A leucine on a loop of bacterial bis(5'-nucleosyl)-tetraphosphatase (symmetrical) sits where all three binding loops (CDRs) of a 125-residue nanobody meet. That enzyme is our target, and the nanobody is the binder. Every structure and binding effect here is a computed estimate that only experiments could confirm.

Target sequence: MTEELKDIRKDLSKKLKKERFEHTIGVMYTASSLAMCYDEDIQKALTAGLLHDCGKYCSSKDQIKLCRKYKISLTDSELEMPALIHAKLGAYLARHEYKIEDQDIIDAITYHTTGRPGMTLLEKIIYIADYIEPNRKLIPGLAEIRSIVFQDIDRAVYLSAQRTVRYLKDGGRAVDPMTISTCEYYKK

Starting nanobody: QVQLQESGGGLVQAGGSLRLSCTTSGFTSGVYVISWFRQAPGEEREFVGAISNDDGATDYADSVEGRFTISRDNAKNTFYLQMNSLKTEDTAVYYCARGDLSLGYPGDEDYIDVWGQGTQVTVSS

The predicted pose of the binder on its target:
């Protein structure tokens, strides 16, 4: 881990609540392990994983205020589902506060909640690491996804997206169109 | 409409036990998690524990593990929080809640889409 990443880790440990920070570390090392497995850049995976939730240091109401201040456009779907907003805010913070210039890392942060069709390997790694990291304990179907993720990451992405779509529909909640597109793209 | 109703709160002596109930209504089929939170006066609301309706798997905060047990009775659409070996520090308003763990953590309130009204638990010395 570079000295820059150690400094970022220290800053996030002060800003994020304990459980969010422990999750962040879980994602960081799960993503690096997937990068080892799939021959992705380990440093990119560590960086994107460490920063993926950096927008979660404040409430959703405060996140909306920050998006307005920074002129980050939010869709109608994102305003209806505040849990999605931190990804765009986090991408902005990664670039402007933490000086990340690598667009692959920025895109992995941006799309880590919904995915998108045709994700890069790094984007898939961060998306699924967020779902499966070792601190996750209660996600239905988690054991199945964990059992295949190191062999078939596209299948793991599909199962995670399908589960998200089903949960939201069963709860009578709107589903972000990008999440539906991710699910359809990776279905096979 | 999805609704949650807590009951069973009250006054209990330290070392005693109490069982809270969370009755659910309007739930559709599918997989969800029921979480318990508590809030003491002047404190932030904190995670207590959670149960998946799929396989019955549970998770607990360190402060209550070994003392509290979450269970369910699907025939009654009810979830229970069994609290044993109660301490004065357990005094709080207890809430049940539903959330989507695929979007967050059991202790992350931003992913809670339905809250109950809360029930007071007071543990006397």
């Amino acid at each position: 881990m570079t000295e820059e990443l150690k400094d970022i880790r220290k800053d996030l440990s002060k800003k994020l609540k304990k459980e969010r920070f422990e999750h962040t570390i879980g994602v960081m090392y799960t993503a690096s392990s997937l990068a080892m497995c799939y021959d992705e850049d380990i440093q990119k995976a560590l960086t994107a994983g460490l920063l993926h939730d950096c927008g979660k240091y404040c409430s959703s109401k405060d996140q909306i205020k920050l998006c307005r201040k920074y002129k980050i456009s939010l869709t109608d779907s994102e305003l209806e589902m505040p849990a999605l907003i931190h990804a765009k805010l986090g991408a902005y913070l990664a670039r402007h506060e933490y000086k990340i210039e690598d667009q692959d890392i920025i895109d992995a942060i941006t799309y880590h909640t919904t995915g998108r069709p045709g994700m890069t390997l790094l984007e898939k790694i961060i998306y699924i690491a967020d779902y499966i990291e070792p601190n996750r304990k209660l996600i239905p179907g988690l054991a199945e996804i964990r059992s295949i993720v190191f062999q078939d990451i596209d299948r793991a992405v599909y199962l995670s997206a399908q589960r998200t779509v089903r949960y939201l529909k069963d709860g009578g909640r709107a589903v972000d169109p990008m999440t539906i597109s991710t699910c359809e793209y990776y279905k096979k | 409409q999805v609704q949650l109703q807590e009951s069973g709160g009250g006054l209990v002596q330290a070392g005693g036990s109490l069982r809270l109930s969370c009755t659910t209504s309007g739930f559709t089929s599918g997989v969800y998690v029921i979480s318990w939170f508590r809030q003491a006066p002047g404190e932030e609301r904190e995670f207590v524990g959670a149960i998946s309706n799929d396989d019955g798997a549970t998770d607990y905060a360190d402060s209550v593990e070994g003392r509290f047990t979450i269970s369910r009775d699907n025939a009654k659409n009810t979830f229970y929080l069994q609290m044993n070996s109660l301490k004065t520090e357990d005094t709080a308003v207890y809430y049940c809640a539903r959330g989507d763990l695929s979007l967050g953590y059991p202790g992350d309130e931003d992913y809670i889409d339905v809250w109950g009204q809360g029930t007071q638990v007071t543990v006397s010395s």

Numbering runs sequentially along each chain, with no antibody scheme. The leucine is target L138, touched by binder V33, D59 and L101. Target Y167, on a helix, meets binder Y32 and D100, while binder aspartates pair with target R20, K56, K137 and R173. Each candidate is built from and compared with the reference, the best design so far.

The first candidate, G107H in CDR3, probably leaves predicted binding just as tight. The glycine has no stable partner, and the histidine only grazes target E19, so the starting design remains the reference.

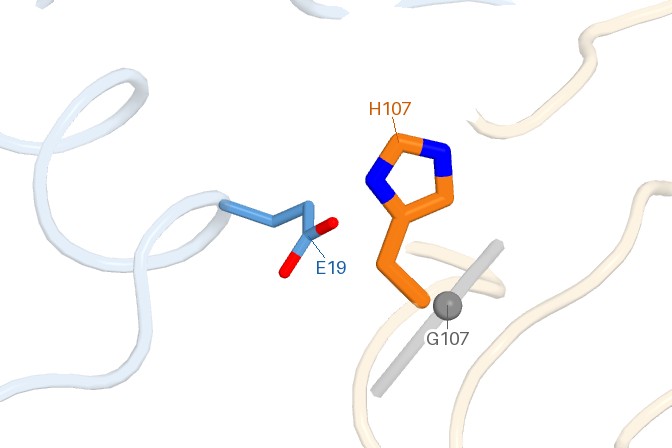
G107H near target E19, with the old side chain in gray, the new one in orange and target residues in blue. Only one of the repeated predictions is pictured each time, with dashes for its possible hydrogen bonds; a bond that most other predictions lack is treated as absent in the text.

If A57S is engineered into CDR2, the target is expected to find the binder an unchanged partner. Alanine and serine both just brush target L138, and the added hydroxyl finds no hydrogen bond across the interface. The reference stands.

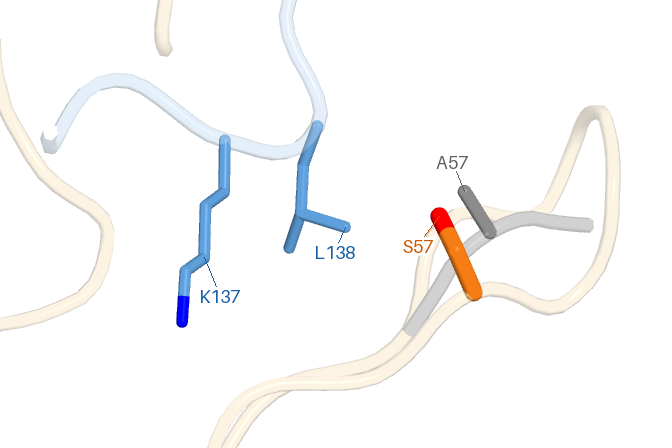
A57S beside target K137 and L138.

When A57S is applied together with D100P in CDR3, modelled binding should persist unchanged. The serine again skims target L138, while proline keeps the aspartate's contact with target Y167 and also reaches L168. That extra nonpolar contact brings no clear benefit, and neither mutation is kept.

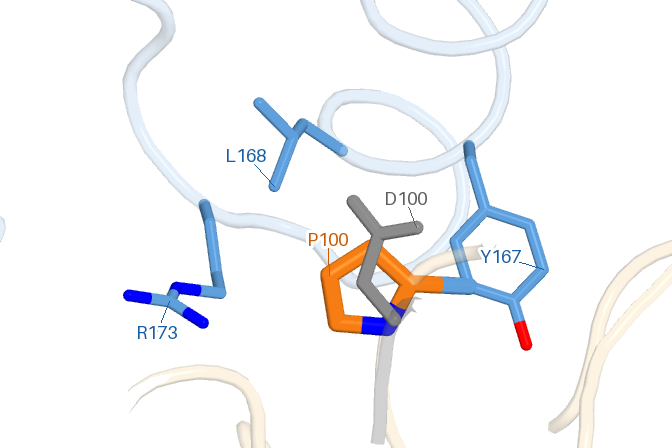
D100P with target Y167, L168 and R173.

L101F in CDR3 probably leaves computed affinity where it is. Leucine rests against target L138 and makes a backbone hydrogen bond to R136, whereas phenylalanine only brushes target R136, I139 and Y167. The contacts don't explain why this costs so little. The leucine stays.

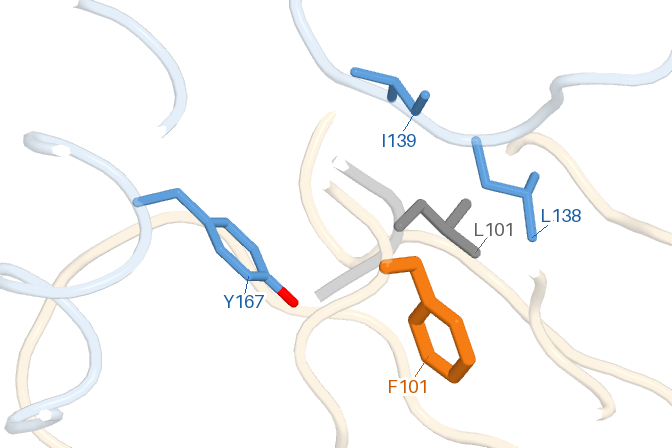
L101F among target L138, I139 and Y167.

If G107R is built in, the predicted partnership is much the same. Arginine reaches target E19, as glycine cannot, and forms a salt bridge, while binder L103 gains contact with target A83. The cost of desolvating and ordering a long charged side chain may cancel the gain, and the reference holds.

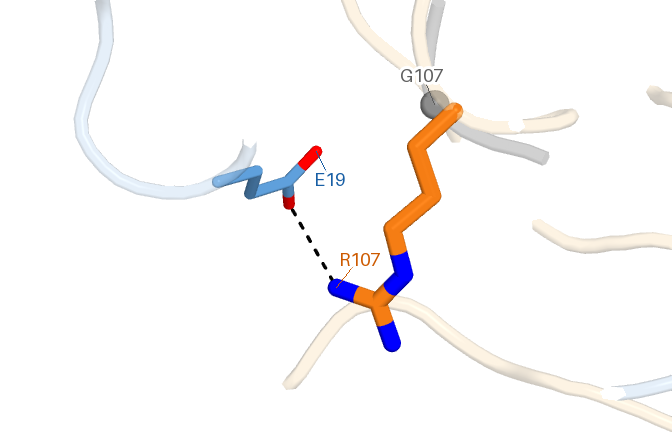
G107R beside target E19.

When S102V is applied in CDR3, binding is predicted to strengthen. Serine hardly engages target Y131 and T164, but valine settles against T164 and Y167. Binder L103 also meets target L168, though binder G99 loses its backbone hydrogen bond to target Y167. A branched nonpolar side chain seems to suit this helical surface better than a hydroxyl, and this candidate becomes the reference.

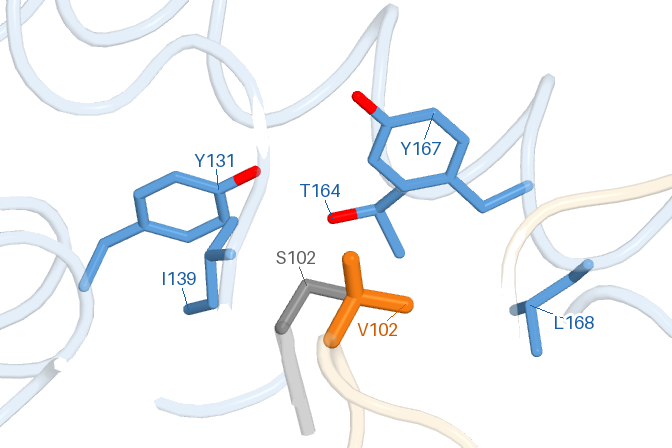
S102V with target Y131, I139, T164, Y167 and L168.

Y105N with D108W, both in CDR3, probably leaves the binder holding far less tightly in the model. In the reference, binder Y105 hydrogen-bonds to target H23 and E133 and lies against H23 and R136, while binder D108 forms salt bridges with target R20 and K56. The candidate cannot be placed reliably, so its contacts are unknown. Losing the ring, trading charge for bulk, or both could be responsible, and the pair is dropped.

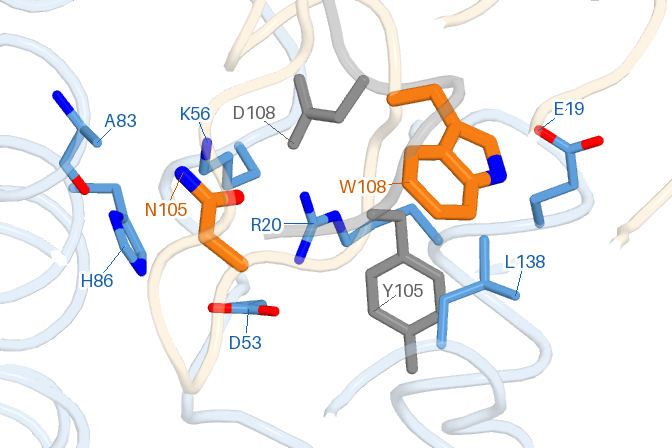
Y105N and D108W laid onto the reference's pose, near target residues including E19, R20, K56 and L138.

If R98Y and L101V are engineered into CDR3, the target should find an equally good partner, by prediction. Arginine only skims target G171, whereas tyrosine leans on target R173 and hydrogen-bonds to it. Valine trades the leucine's current contacts, target L138 and P140, for Y167 and a backbone hydrogen bond to R136. Among other shifts, binder D110 loses its salt bridge to target K56. Gains and losses appear to balance, so neither mutation carries forward.

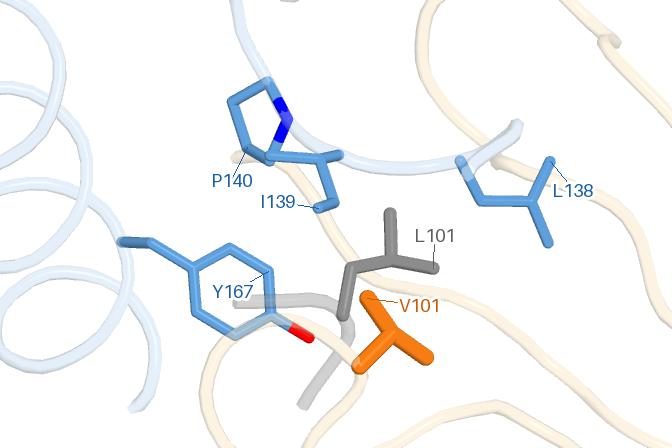
L101V among target L138, I139, P140 and Y167.

When T58V in CDR2 and G104I in CDR3 are applied, binding is expected to weaken. Binder position 58 grazes target L138 either way. Isoleucine, however, loses the glycine's backbone hydrogen bond to target R136, and binder V31 comes off target P140. Glycine may permit a backbone shape that isoleucine resists, though neither mutation is tested alone. Both are discarded.

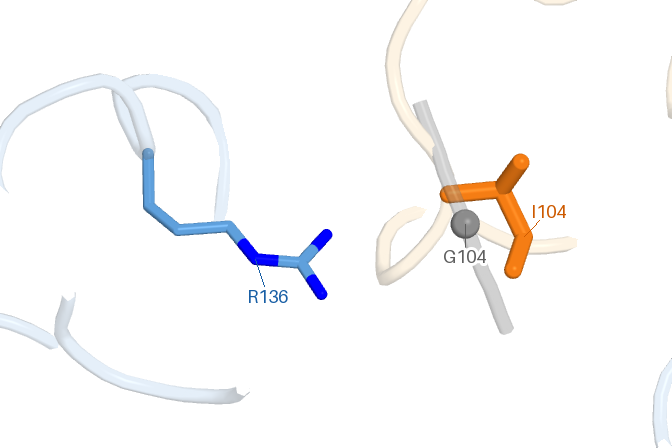
G104I beside target R136.

G30E in CDR1 probably loosens the predicted grip. Glycine lightly touches target D170, while glutamate makes no lasting contact. Repulsion between the two acids is a plausible cause, as is the loss of glycine's flexibility. The glycine stays.

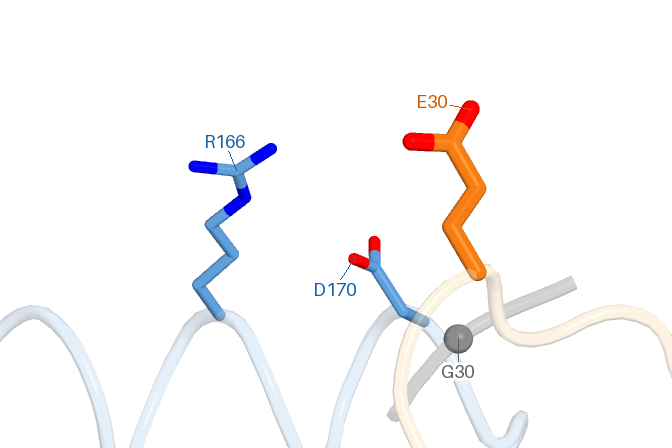
G30E near target R166 and D170.

If S52N is engineered into CDR2, the target is predicted to find a tighter partner. Serine merely brushes target L138, but asparagine hydrogen-bonds to its backbone, presumably because the amide reaches farther. Binder D59 gains contact with target L138, and binder V102 with target L168, although binder Y105 loses its hydrogen bonds to target H23 and E133. S52N joins S102V in the reference.

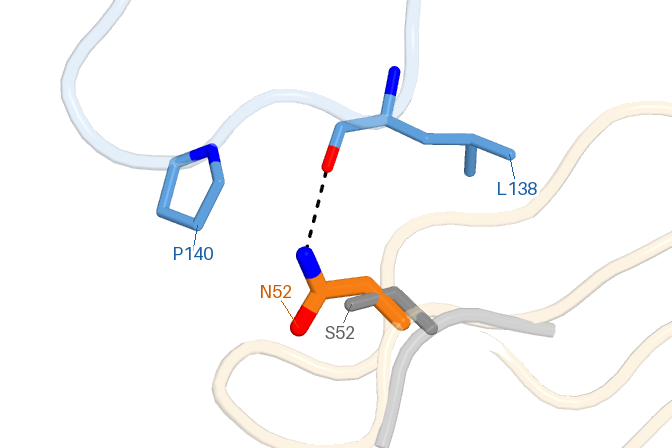
S52N beside target L138 and P140.

When R98Y is applied alone to this reference, computed binding should weaken. The arginine's glancing contact with target G171 becomes equally faint contact with Y167, G171 and R173. Hydrogen bonds appear elsewhere, to target D170 and Y167, but binder V102 and L103 leave target L168, and binder D62 loses its salt bridge to target K18. Those losses may outweigh the new bonds, and the arginine is retained.

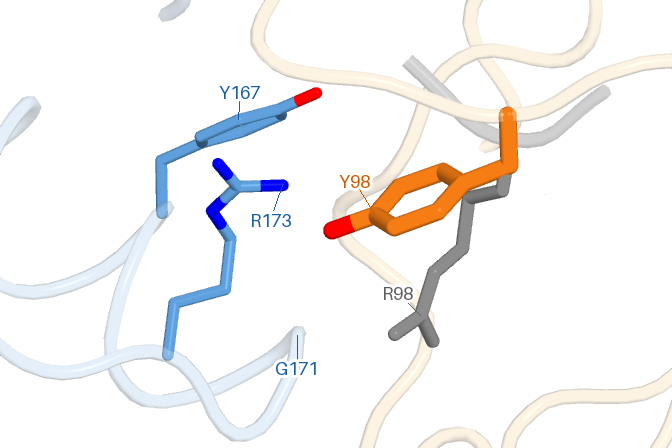
R98Y with target Y167, G171 and R173.

D59W in CDR2 probably leaves modelled binding less tight. Both side chains lie against target K137 and L138, and tryptophan extends to N135 and R136, but only aspartate forms a salt bridge with K137. Matching that charge seems to matter more than covering extra surface, so the aspartate stays.

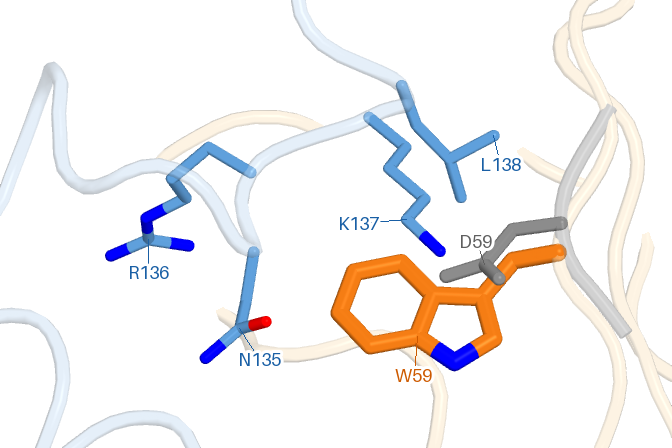
D59W along target N135, R136, K137 and L138.

If D54Y in CDR2 and L101V in CDR3 are built in, the binder is expected to make a tighter partner. The aspartate has no stable contact, whereas tyrosine rests on target P140, and aromatic rings often pair well with proline. Valine keeps the leucine's contact with target L138 and swaps I139 for Y167, while binder D100 loses a salt bridge to target R173. Neither mutation is isolated, so the credit belongs to the pair, and both enter the reference.

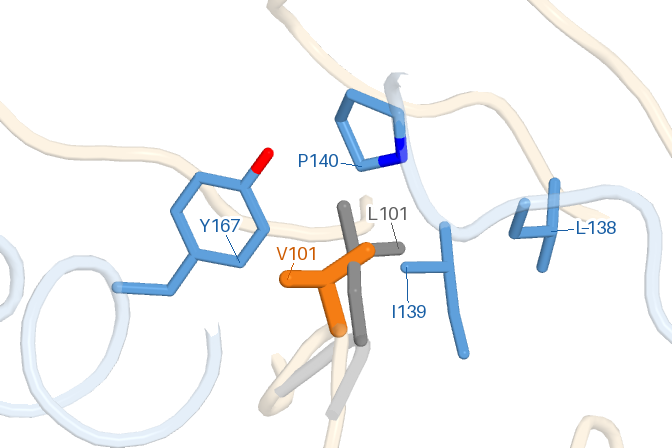
L101V with target L138, I139, P140 and Y167.

When I51V and N52K are applied in CDR2, predicted binding should weaken sharply. Valine loses the isoleucine's faint touch on target L138, while lysine keeps the hydrogen bond to that residue's backbone and also presses against it. Binder V102 leaves target L168, and binder D100 regains its salt bridge to target R173. These contacts don't explain so large a drop, though a positive charge near target K137 could contribute. Neither mutation is kept.

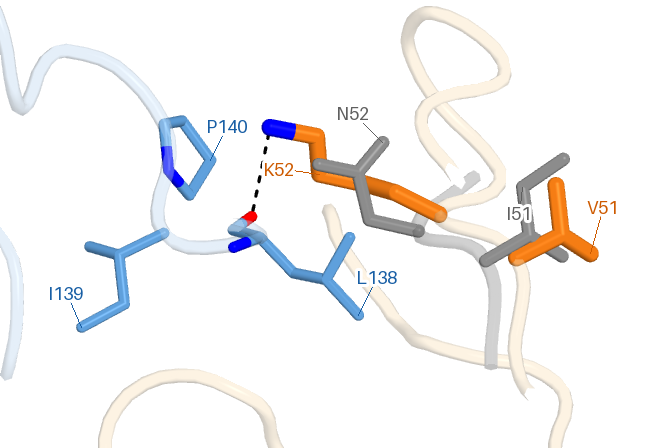
N52K and I51V near target L138, I139 and P140.

T58R in CDR2 probably leaves the binder holding just as tightly in the model. Threonine and arginine both only skim target K137 and L138, suggesting that this position lies at the edge of the interface. The reference is unchanged.

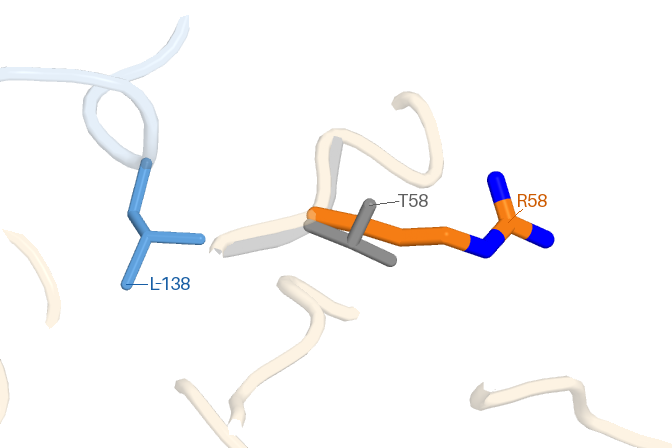
T58R beside target L138.

The best design overall carries S52N, D54Y, L101V and S102V. It is predicted to bind far better than the starting nanobody, with a confidently modelled interface.

Final sequence: QVQLQESGGGLVQAGGSLRLSCTTSGFTSGVYVISWFRQAPGEEREFVGAINNYDGATDYADSVEGRFTISRDNAKNTFYLQMNSLKTEDTAVYYCARGDVVLGYPGDEDYIDVWGQGTQVTVSS

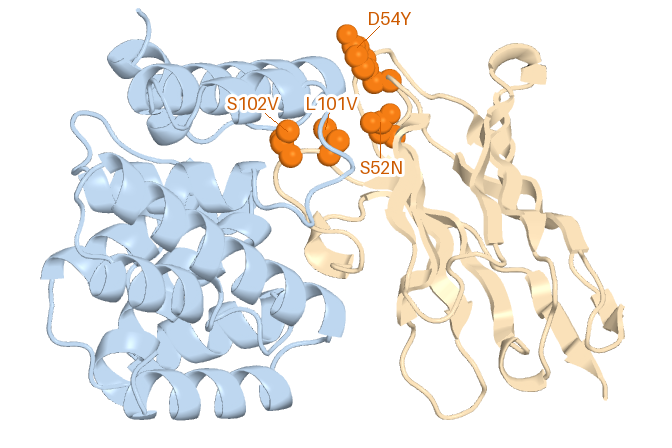
The whole final complex, with the target in pale blue, the binder in pale orange and the side chains that differ from the start as orange spheres.

For this target, the predictions favor a binder that grips both the loop around L138 and the helix around Y167. Compact nonpolar side chains suit CDR3, with binder V101 spanning target L138 and Y167, and binder V102 against target T164, Y167 and L168. In CDR2, they favor a neutral amide at 52 to hydrogen-bond to the backbone of target L138 and, alongside V101, an aromatic ring at 54 over target P140.

Around that core, the predictions favor keeping binder D59 opposite target K137. On the evidence of paired mutations, they also support binder D108 facing target R20 and K56, a glycine at 104 and a tyrosine at 105. They argue against glutamate at binder position 30, tryptophan at 59, tyrosine alone at 98, and lysine at 52 combined with valine at 51. The substitutions tried at 57 and 107 offer little, even when they add a salt bridge.